Engineer: A phenylalanine sits on a strand of our target, flavin reductase from Sphingobacterium, beside a helix bearing isoleucines and a glutamate. Here are the sequences.

Target: MKNIIAIVGSAAAASSSHKIVGFLKTLLDDEIRLLVFDRLKELPHFDPTESTERPPIEIIALRQIIQDADAVLICSPEYIFSIPSGLKNLLEWTVATTIWMDKPVAIITASTDGEHTHKQLQLLLRTLGASVEANTCLHIPAVKSKINQEGQITDPDTQAALTCLATALQETL

Starting minibinder, 76 residues: MRRSSESFSDDDIDRAVRALAMFSDFDDDDDDDWYDRMRRRFEGLRRSGGSYEDFLEEFLRMLGELFERHFRRRRR

Here is the predicted structure of the unmutated complex.
């Protein structure tokens, strides 16, 4: 059984990122398990000394789950031209580790714009040593016009792009 | 004689249980019973004189059990 952890970068409880992850879940093989993590606000604030010497128990669990995952999906909006603070905080807690080394990572940036965040996430995850392929990265601008409240993809090009990404992600397993 | 159980606190236990919940895909019906069982396991470890190192080892064991047991039971 292959495991994917999907990290939702949104601070909102019901977001376009949640809907995108929900759609991708319907495209995955039945034998692939998708764990959705959307509780970024519950993580402690990054502390560099604790990160290397005595990580909080929540961070111990986070690191273990990423380590054990066969692939990671990051689906995030853009806040103030950058990675949302909760997602950045999660990533900072992982810098002192090797858990991203050669880890297949898919990146979806879905927002009104999102150009800056999409570039930042790719750079950051590649710098951490993750395996980030072009065909597992997708930038979805003007996302609210492309996905309805029920989580249905109403834009055909977006639907096709997500389908291709799901296929490419499964090929990394 | 039993130890005073100064090795890890109620706050440590509360944080551990919340951490297990963070990474679970529980529905409402499973959550209360599971959390009570987890708390009792930590409390029992403390009563038997477990150290903070024993606590962390037990936590990681529970984390592994969480995914094996709950994903198997709650087929998607």
């Amino acid at each position: 059984m292959k495991n994917i952890i999907a990290i939702v970068g949104s601070a909102a409880a019901a977001s376009s990122s949640h809907k995108i992850v929900g759609f991708l879940k319907t495209l995955l093989d039945d034998e692939i398990r998708l764990l959705v993590f959307d509780r970024l606000k519950e993580l402690p604030h990054f502390d560099p000394t604790e990160s290397t010497e005595r990580p909080p128990i929540e961070i111990i669990a986070l690191r273990q789950i990423i380590q054990d995952a066969d692939a990671v999906l990051i689906c995030s909006p853009e806040y103030i031209f950058s990675i949302p603070s909760g997602l950045k905080n999660l990533l900072e807690w992982t810098v002192a580790t090797t858990i991203w080394m050669d880890k297949p990572v898919a990146i979806i940036t879905a927002s009104t714009d999102g150009e800056h965040t999409h570039k930042q996430l790719q750079l950051l995850l590649r710098t951490l040593g993750a395996s980030v392929e072009a065909n597992t990265c997708l930038h979805i601008p003007a996302v609210k016009s492309k996905i309805n409240q029920e989580g249905q993809i109403t834009d055909p090009d977006t639907q096709a792009a997500l389908t291709c990404l799901a296929t490419a992600l499964q090929e990394t397993l | 004689m039993r130890r005073s159980s100064e090795s890890f606190s109620d706050d440590d236990i509360d944080r551990a249980v919340r951490a297990l919940a963070m990474f679970s895909d529980f529905d409402d019906d499973d959550d209360d019973d599971w959390y009570d069982r987890m708390r009792r396991r930590f409390e029992g470890l403390r009563r038997s004189g477990g150290s903070y190192e024993d606590f962390l080892e037990e936590f990681l064991r529970m984390l592994g059990e969480l995914f094996e047991r709950h994903f198997r039971r709650r087929r998607r």

How do they meet?

Analyst: That phenylalanine is target F37, and binder helix 1 lies against it. Binder helix 3 runs along target I57 to I65 and reaches the strand at R33 and L35. All structures and binding changes here come from computation, not measurement.

Engineer: The first mutant combines R15F, F59L and F71L. Binder R15, in helix 1, forms a salt bridge with target E58. In helix 3, F59 rests on target I57 and A61, and F71 on target R33.

Analyst: It is predicted to bind far worse, with no reliable placement on the target. Losing a charge pair and two aromatic contacts may be too much, but their shares can't be separated.

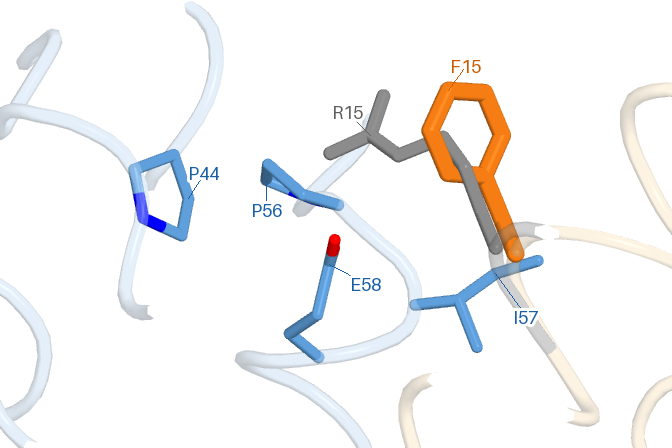
R15F near target P44, P56, I57 and E58, with the old side chain gray, the new one orange and target residues blue. Only one of the repeated predictions is pictured each time, with dashes for its possible hydrogen bonds; the text goes by what most predictions agree on, which may be fewer bonds.

Engineer: What about A19N, F67M and F71E? Binder A19 sits against target E58, F67 covers target L35 and I65, and F71 meets target R33.

Analyst: The modelled interface deteriorates sharply, leaving the binder's position uncertain. Asparagine may crowd a spot that fits alanine, or glutamate may be a poor substitute for the ring at 71.

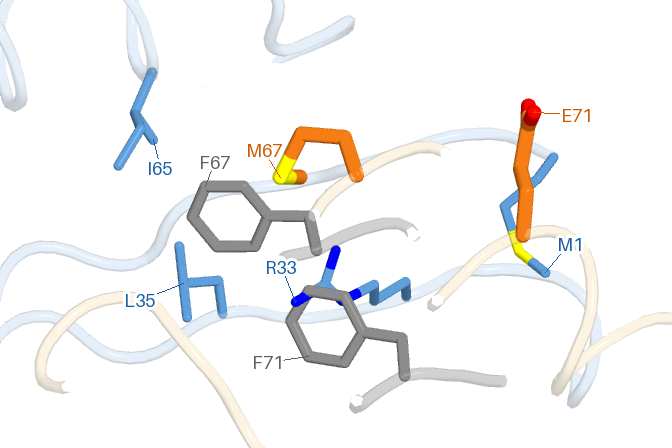
F67M and F71E with target M1, R33, L35 and I65.

Engineer: And A16T with R76M? Binder A16, in helix 1, grazes target I57, while R76, at the tail, has no lasting contact.

Analyst: The pair is computed to be strongly unfavorable, and no dependable binding mode emerges. Such sparse contacts don't explain it, though β-branched threonine could disturb the helix.

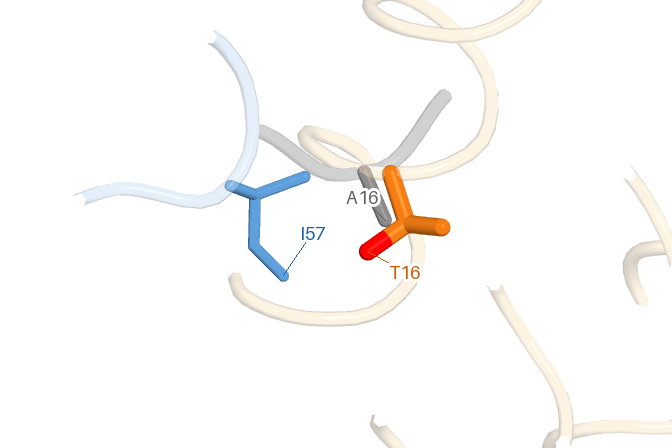
A16T beside target I57.

Engineer: Take F59R and R76K. Binder F59 lies on target I57 and A61, and R76 is essentially free.

Analyst: Predicted binding is much worse, and the complex can't be modelled with confidence. The tail edit is conservative, so I suspect the charge placed against a nonpolar patch.

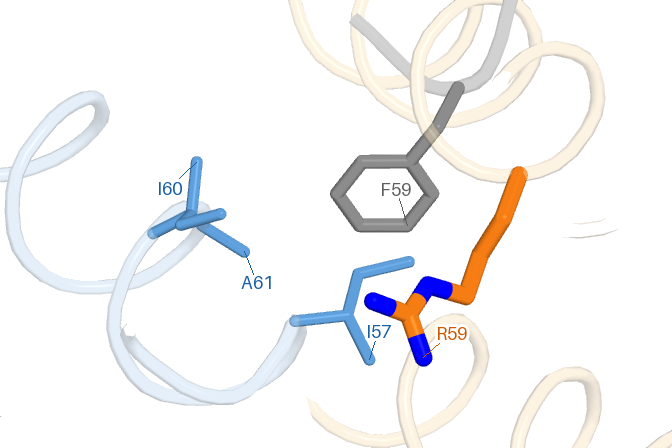
F59R with target I57, I60 and A61.

Engineer: How about R3Y, F67V and F71Y? Binder R3, in a loop, has no stable partner. F67 touches target L35 and I65, and F71 target R33.

Analyst: The modelled interface improves, and this mutant becomes the baseline. Y3 and V67 make no persistent contact, Y71 stays on target R33, and binder R15 now also leans on target I57 and E58. A smaller residue at 67 might let the helices settle differently, but no edit is isolated.

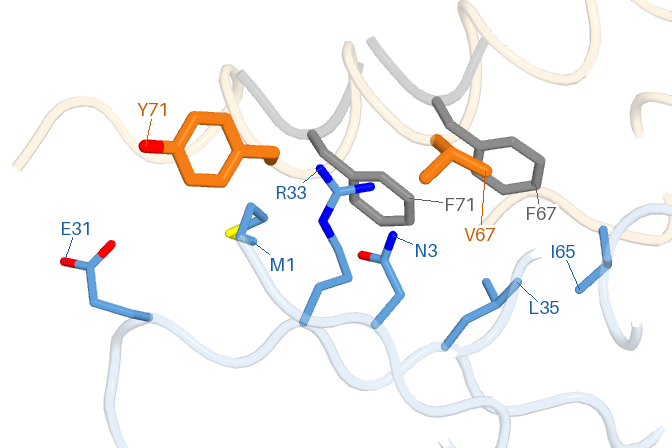
F71Y and F67V among target M1, N3, E31, R33, L35 and I65.

Engineer: On that baseline, consider R15Y, L56M and F59T. Binder R15 touches target I57 and pairs with E58. L56, in helix 3, meets target I57 and I60, and F59 meets target I57 and A61.

Analyst: This set is computed to be highly unfavorable, with no trustworthy docked arrangement. Every edit alters a neighbor of target I57, so the cover over that hydrophobic residue may come apart.

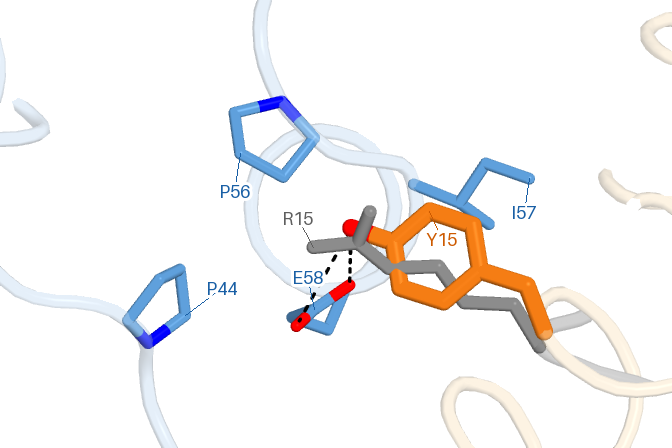
R15Y with target P44, P56, I57 and E58.

Engineer: What happens with A21R, L60F and H70Y? Binder A21, in helix 1, hydrogen-bonds through its backbone to target R39. In helix 3, L60 rests on target I60 and Q64, and H70 brushes target L34.

Analyst: The modelled interface deteriorates badly, and the binder's placement is unresolved. All three side chains grow, so crowding is plausible, but this mutant alone can't say where.

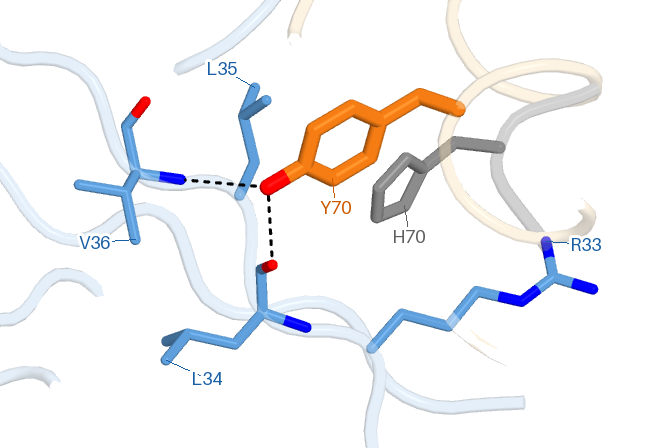
H70Y alongside target R33, L34, L35 and V36.

Engineer: Now R15L, Y52E and F59E. Binder R15 pairs with target E58, Y52 in helix 3 has no regular partner, and F59 covers target I57 and A61.

Analyst: It is predicted to bind much worse, without a credible bound structure. Leucine can't form the salt bridge, and glutamate would likely pay to shed water against that nonpolar patch.

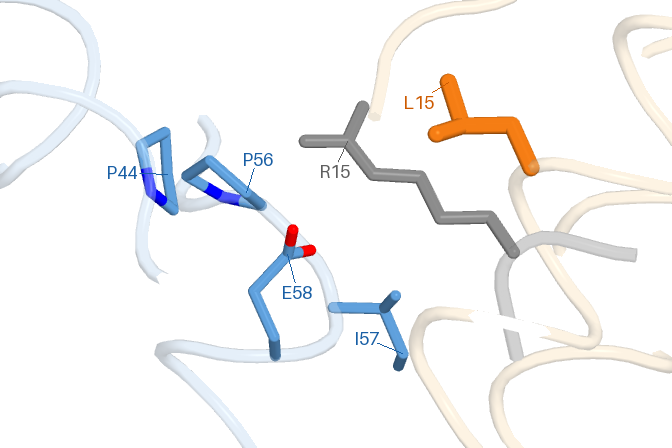
R15L near target P44, P56, I57 and E58.

Engineer: And A16L with F59P? Binder A16 only skims target I57, while F59 sits on target I57 and A61.

Analyst: The combination is computed to be very unfavorable, and no clear complex forms. Proline probably disrupts helix 3 as well as removing the ring. Every replacement of F59 fares badly, though always alongside other edits.

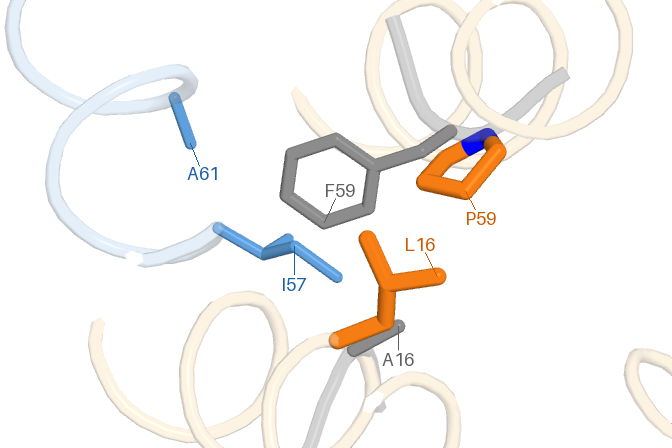
F59P and A16L with target I57 and A61.

Engineer: What of M22V, F23V and L63W? In binder helix 1, M22 contacts target F37, R39, E42 and E58, and F23 contacts target F37, A61, L62 and I65. Binder L63, in helix 3, meets target A61, Q64 and I65.

Analyst: Predicted binding is far worse, with the docking left in doubt. These residues form the interface's center, where valines probably leave gaps and tryptophan may not fit.

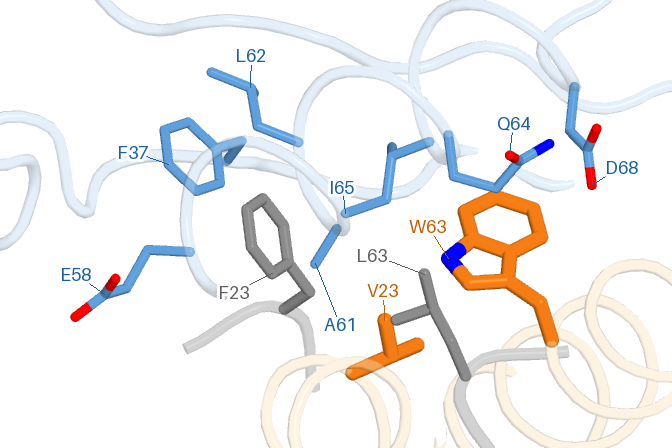
F23V and L63W amid target F37, E58, A61, L62, Q64, I65 and D68.

Engineer: Take Y52Q and V67K, both in binder helix 3. Neither old residue holds a consistent target contact.

Analyst: Predicted binding is essentially unchanged, so the baseline stays. Q52 remains free, K67 forms a salt bridge with target D68, and binder L56 loses touch with target I57. An exposed charge pair may simply add little, or the lost packing may offset it.

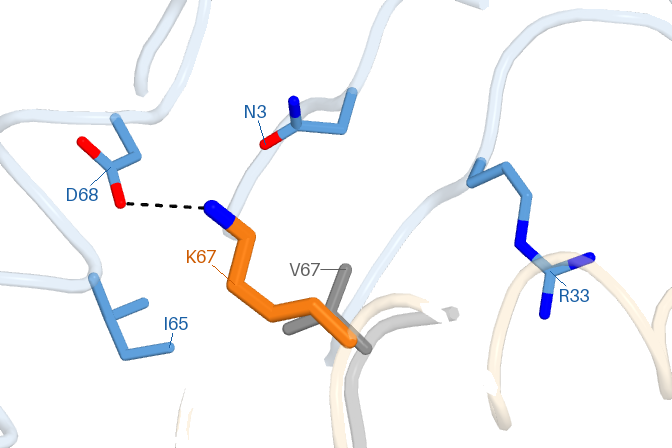
V67K with target N3, R33, I65 and D68.

Engineer: Suppose A21R and H70Y come with R47A. Binder A21 has its backbone bond to target R39, H70 is just within reach of target L34, and R47, in helix 2, has no steady partner.

Analyst: This mutant is predicted to bind better, and all three edits carry forward. R21 keeps the backbone bond, A47 stays out of contact, and Y70 settles on target L35, plausibly covering more nonpolar surface. That casts suspicion on L60F in the earlier mutant sharing A21R and H70Y, although R47A also differs.

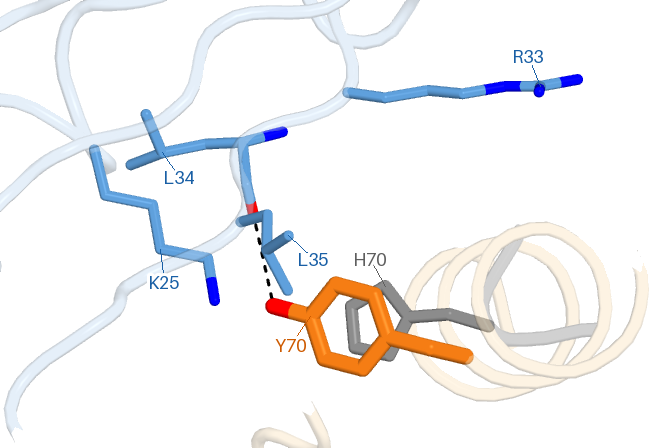
H70Y with target K25, R33, L34 and L35.

Engineer: What about R15Y and Y71H? Binder R15 bridges to target E58. Y71 lies on target R33 and L34 and hydrogen-bonds to the R33 backbone.

Analyst: The modelled interface deteriorates, and the baseline holds. Y15 rests on target I57, and H71 on target M1 and R33. Binder V67 reaches target L35 and Y70 hydrogen-bonds to target K25, but these apparently don't repay the lost salt bridge and backbone bond.

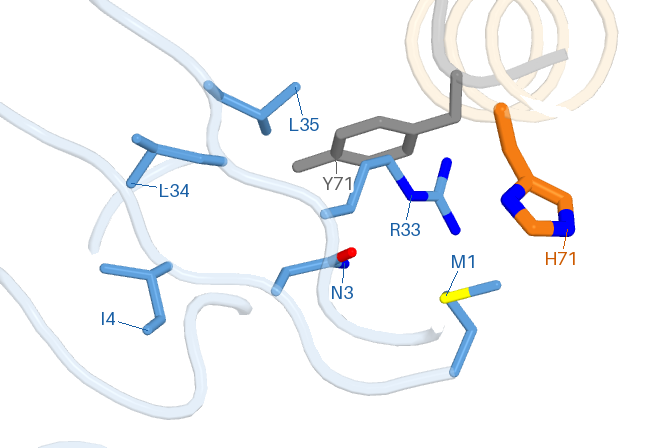
Y71H among target M1, N3, I4, R33, L34 and L35.

Engineer: And R15M, Y52H and Y71A? Binder R15 and Y71 have those same contacts, and Y52 lightly touches target R54.

Analyst: They are computed to be unfavorable and are not kept. M15 hardly reaches target I57, H52 has no lasting contact, and A71 retains only target R33. Binder L63 gains target Q64, but binder E6 loses its salt bridge to target R54, and L56 leaves target I60. Again the polar links at 15 and 71 vanish together, so either could matter.

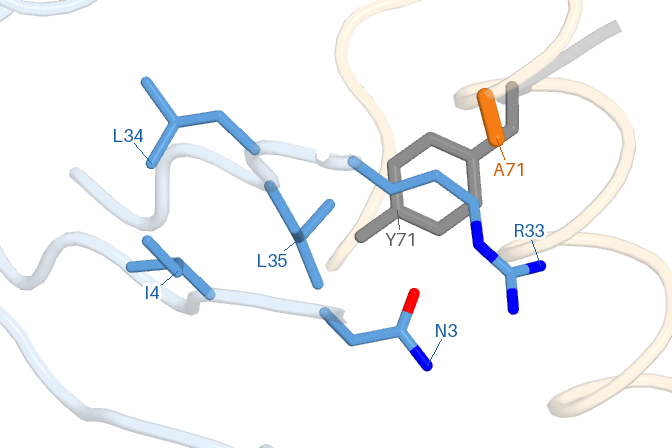
Y71A with target N3, I4, R33, L34 and L35.

Engineer: Consider F26E and R74H. Binder F26, in a loop, grazes target R39. R74, in helix 3, sits near target K25, which is also positive.

Analyst: The modelled interface improves, giving a new baseline. E26 forms a salt bridge with target R39, and H74 only brushes target K25. Binder L63 gains target Q64, and V67 gains target L35 and I65. Added attraction and eased repulsion are both plausible causes.

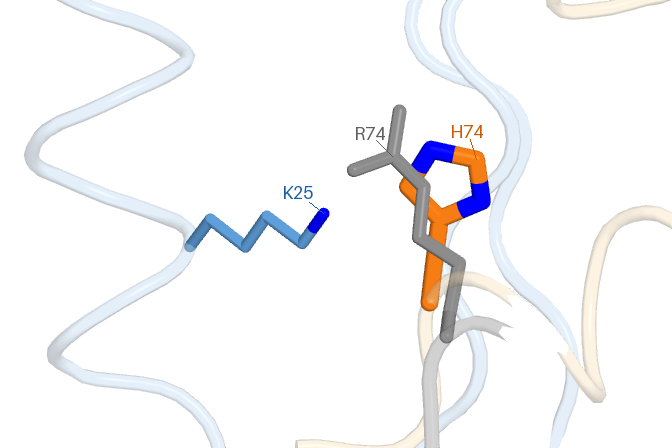
R74H beside target K25.

Engineer: Which design comes out best overall?

Analyst: That one, carrying R3Y, A21R, F26E, R47A, F67V, H70Y, F71Y and R74H. It is predicted to bind far better than the start, with a confidently modelled interface.

Final sequence: MRYSSESFSDDDIDRAVRALRMFSDEDDDDDDDWYDRMRRRFEGLRASGGSYEDFLEEFLRMLGELVERYYRRHRR

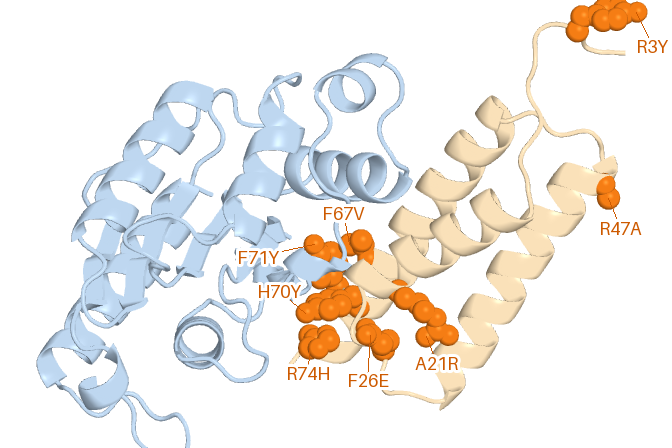
The final complex, with the target pale blue, the binder pale orange and side chains that differ from the start as orange spheres.

Engineer: What does this target want from a binder?

Analyst: The predictions favor a well-fitted hydrophobic center: binder M22 and F23 on target F37, F55, L56 and F59 around target I57, and leucines at 60 and 63 by target Q64. Along the target strand, they favor tyrosines at binder 70 and 71, with valine sufficing at 67. At the rim, they favor complementary charges: binder R15 and R18 facing target E58, E26 facing target R39, E6 facing target R54, and E68 facing target R33.

They argue against replacing R15 or F59, shrinking 22 and 23, enlarging 16, 19, 60 or 63, and leaving a positive charge beside target K25. Because the edits come in groups, each single-position preference remains an inference.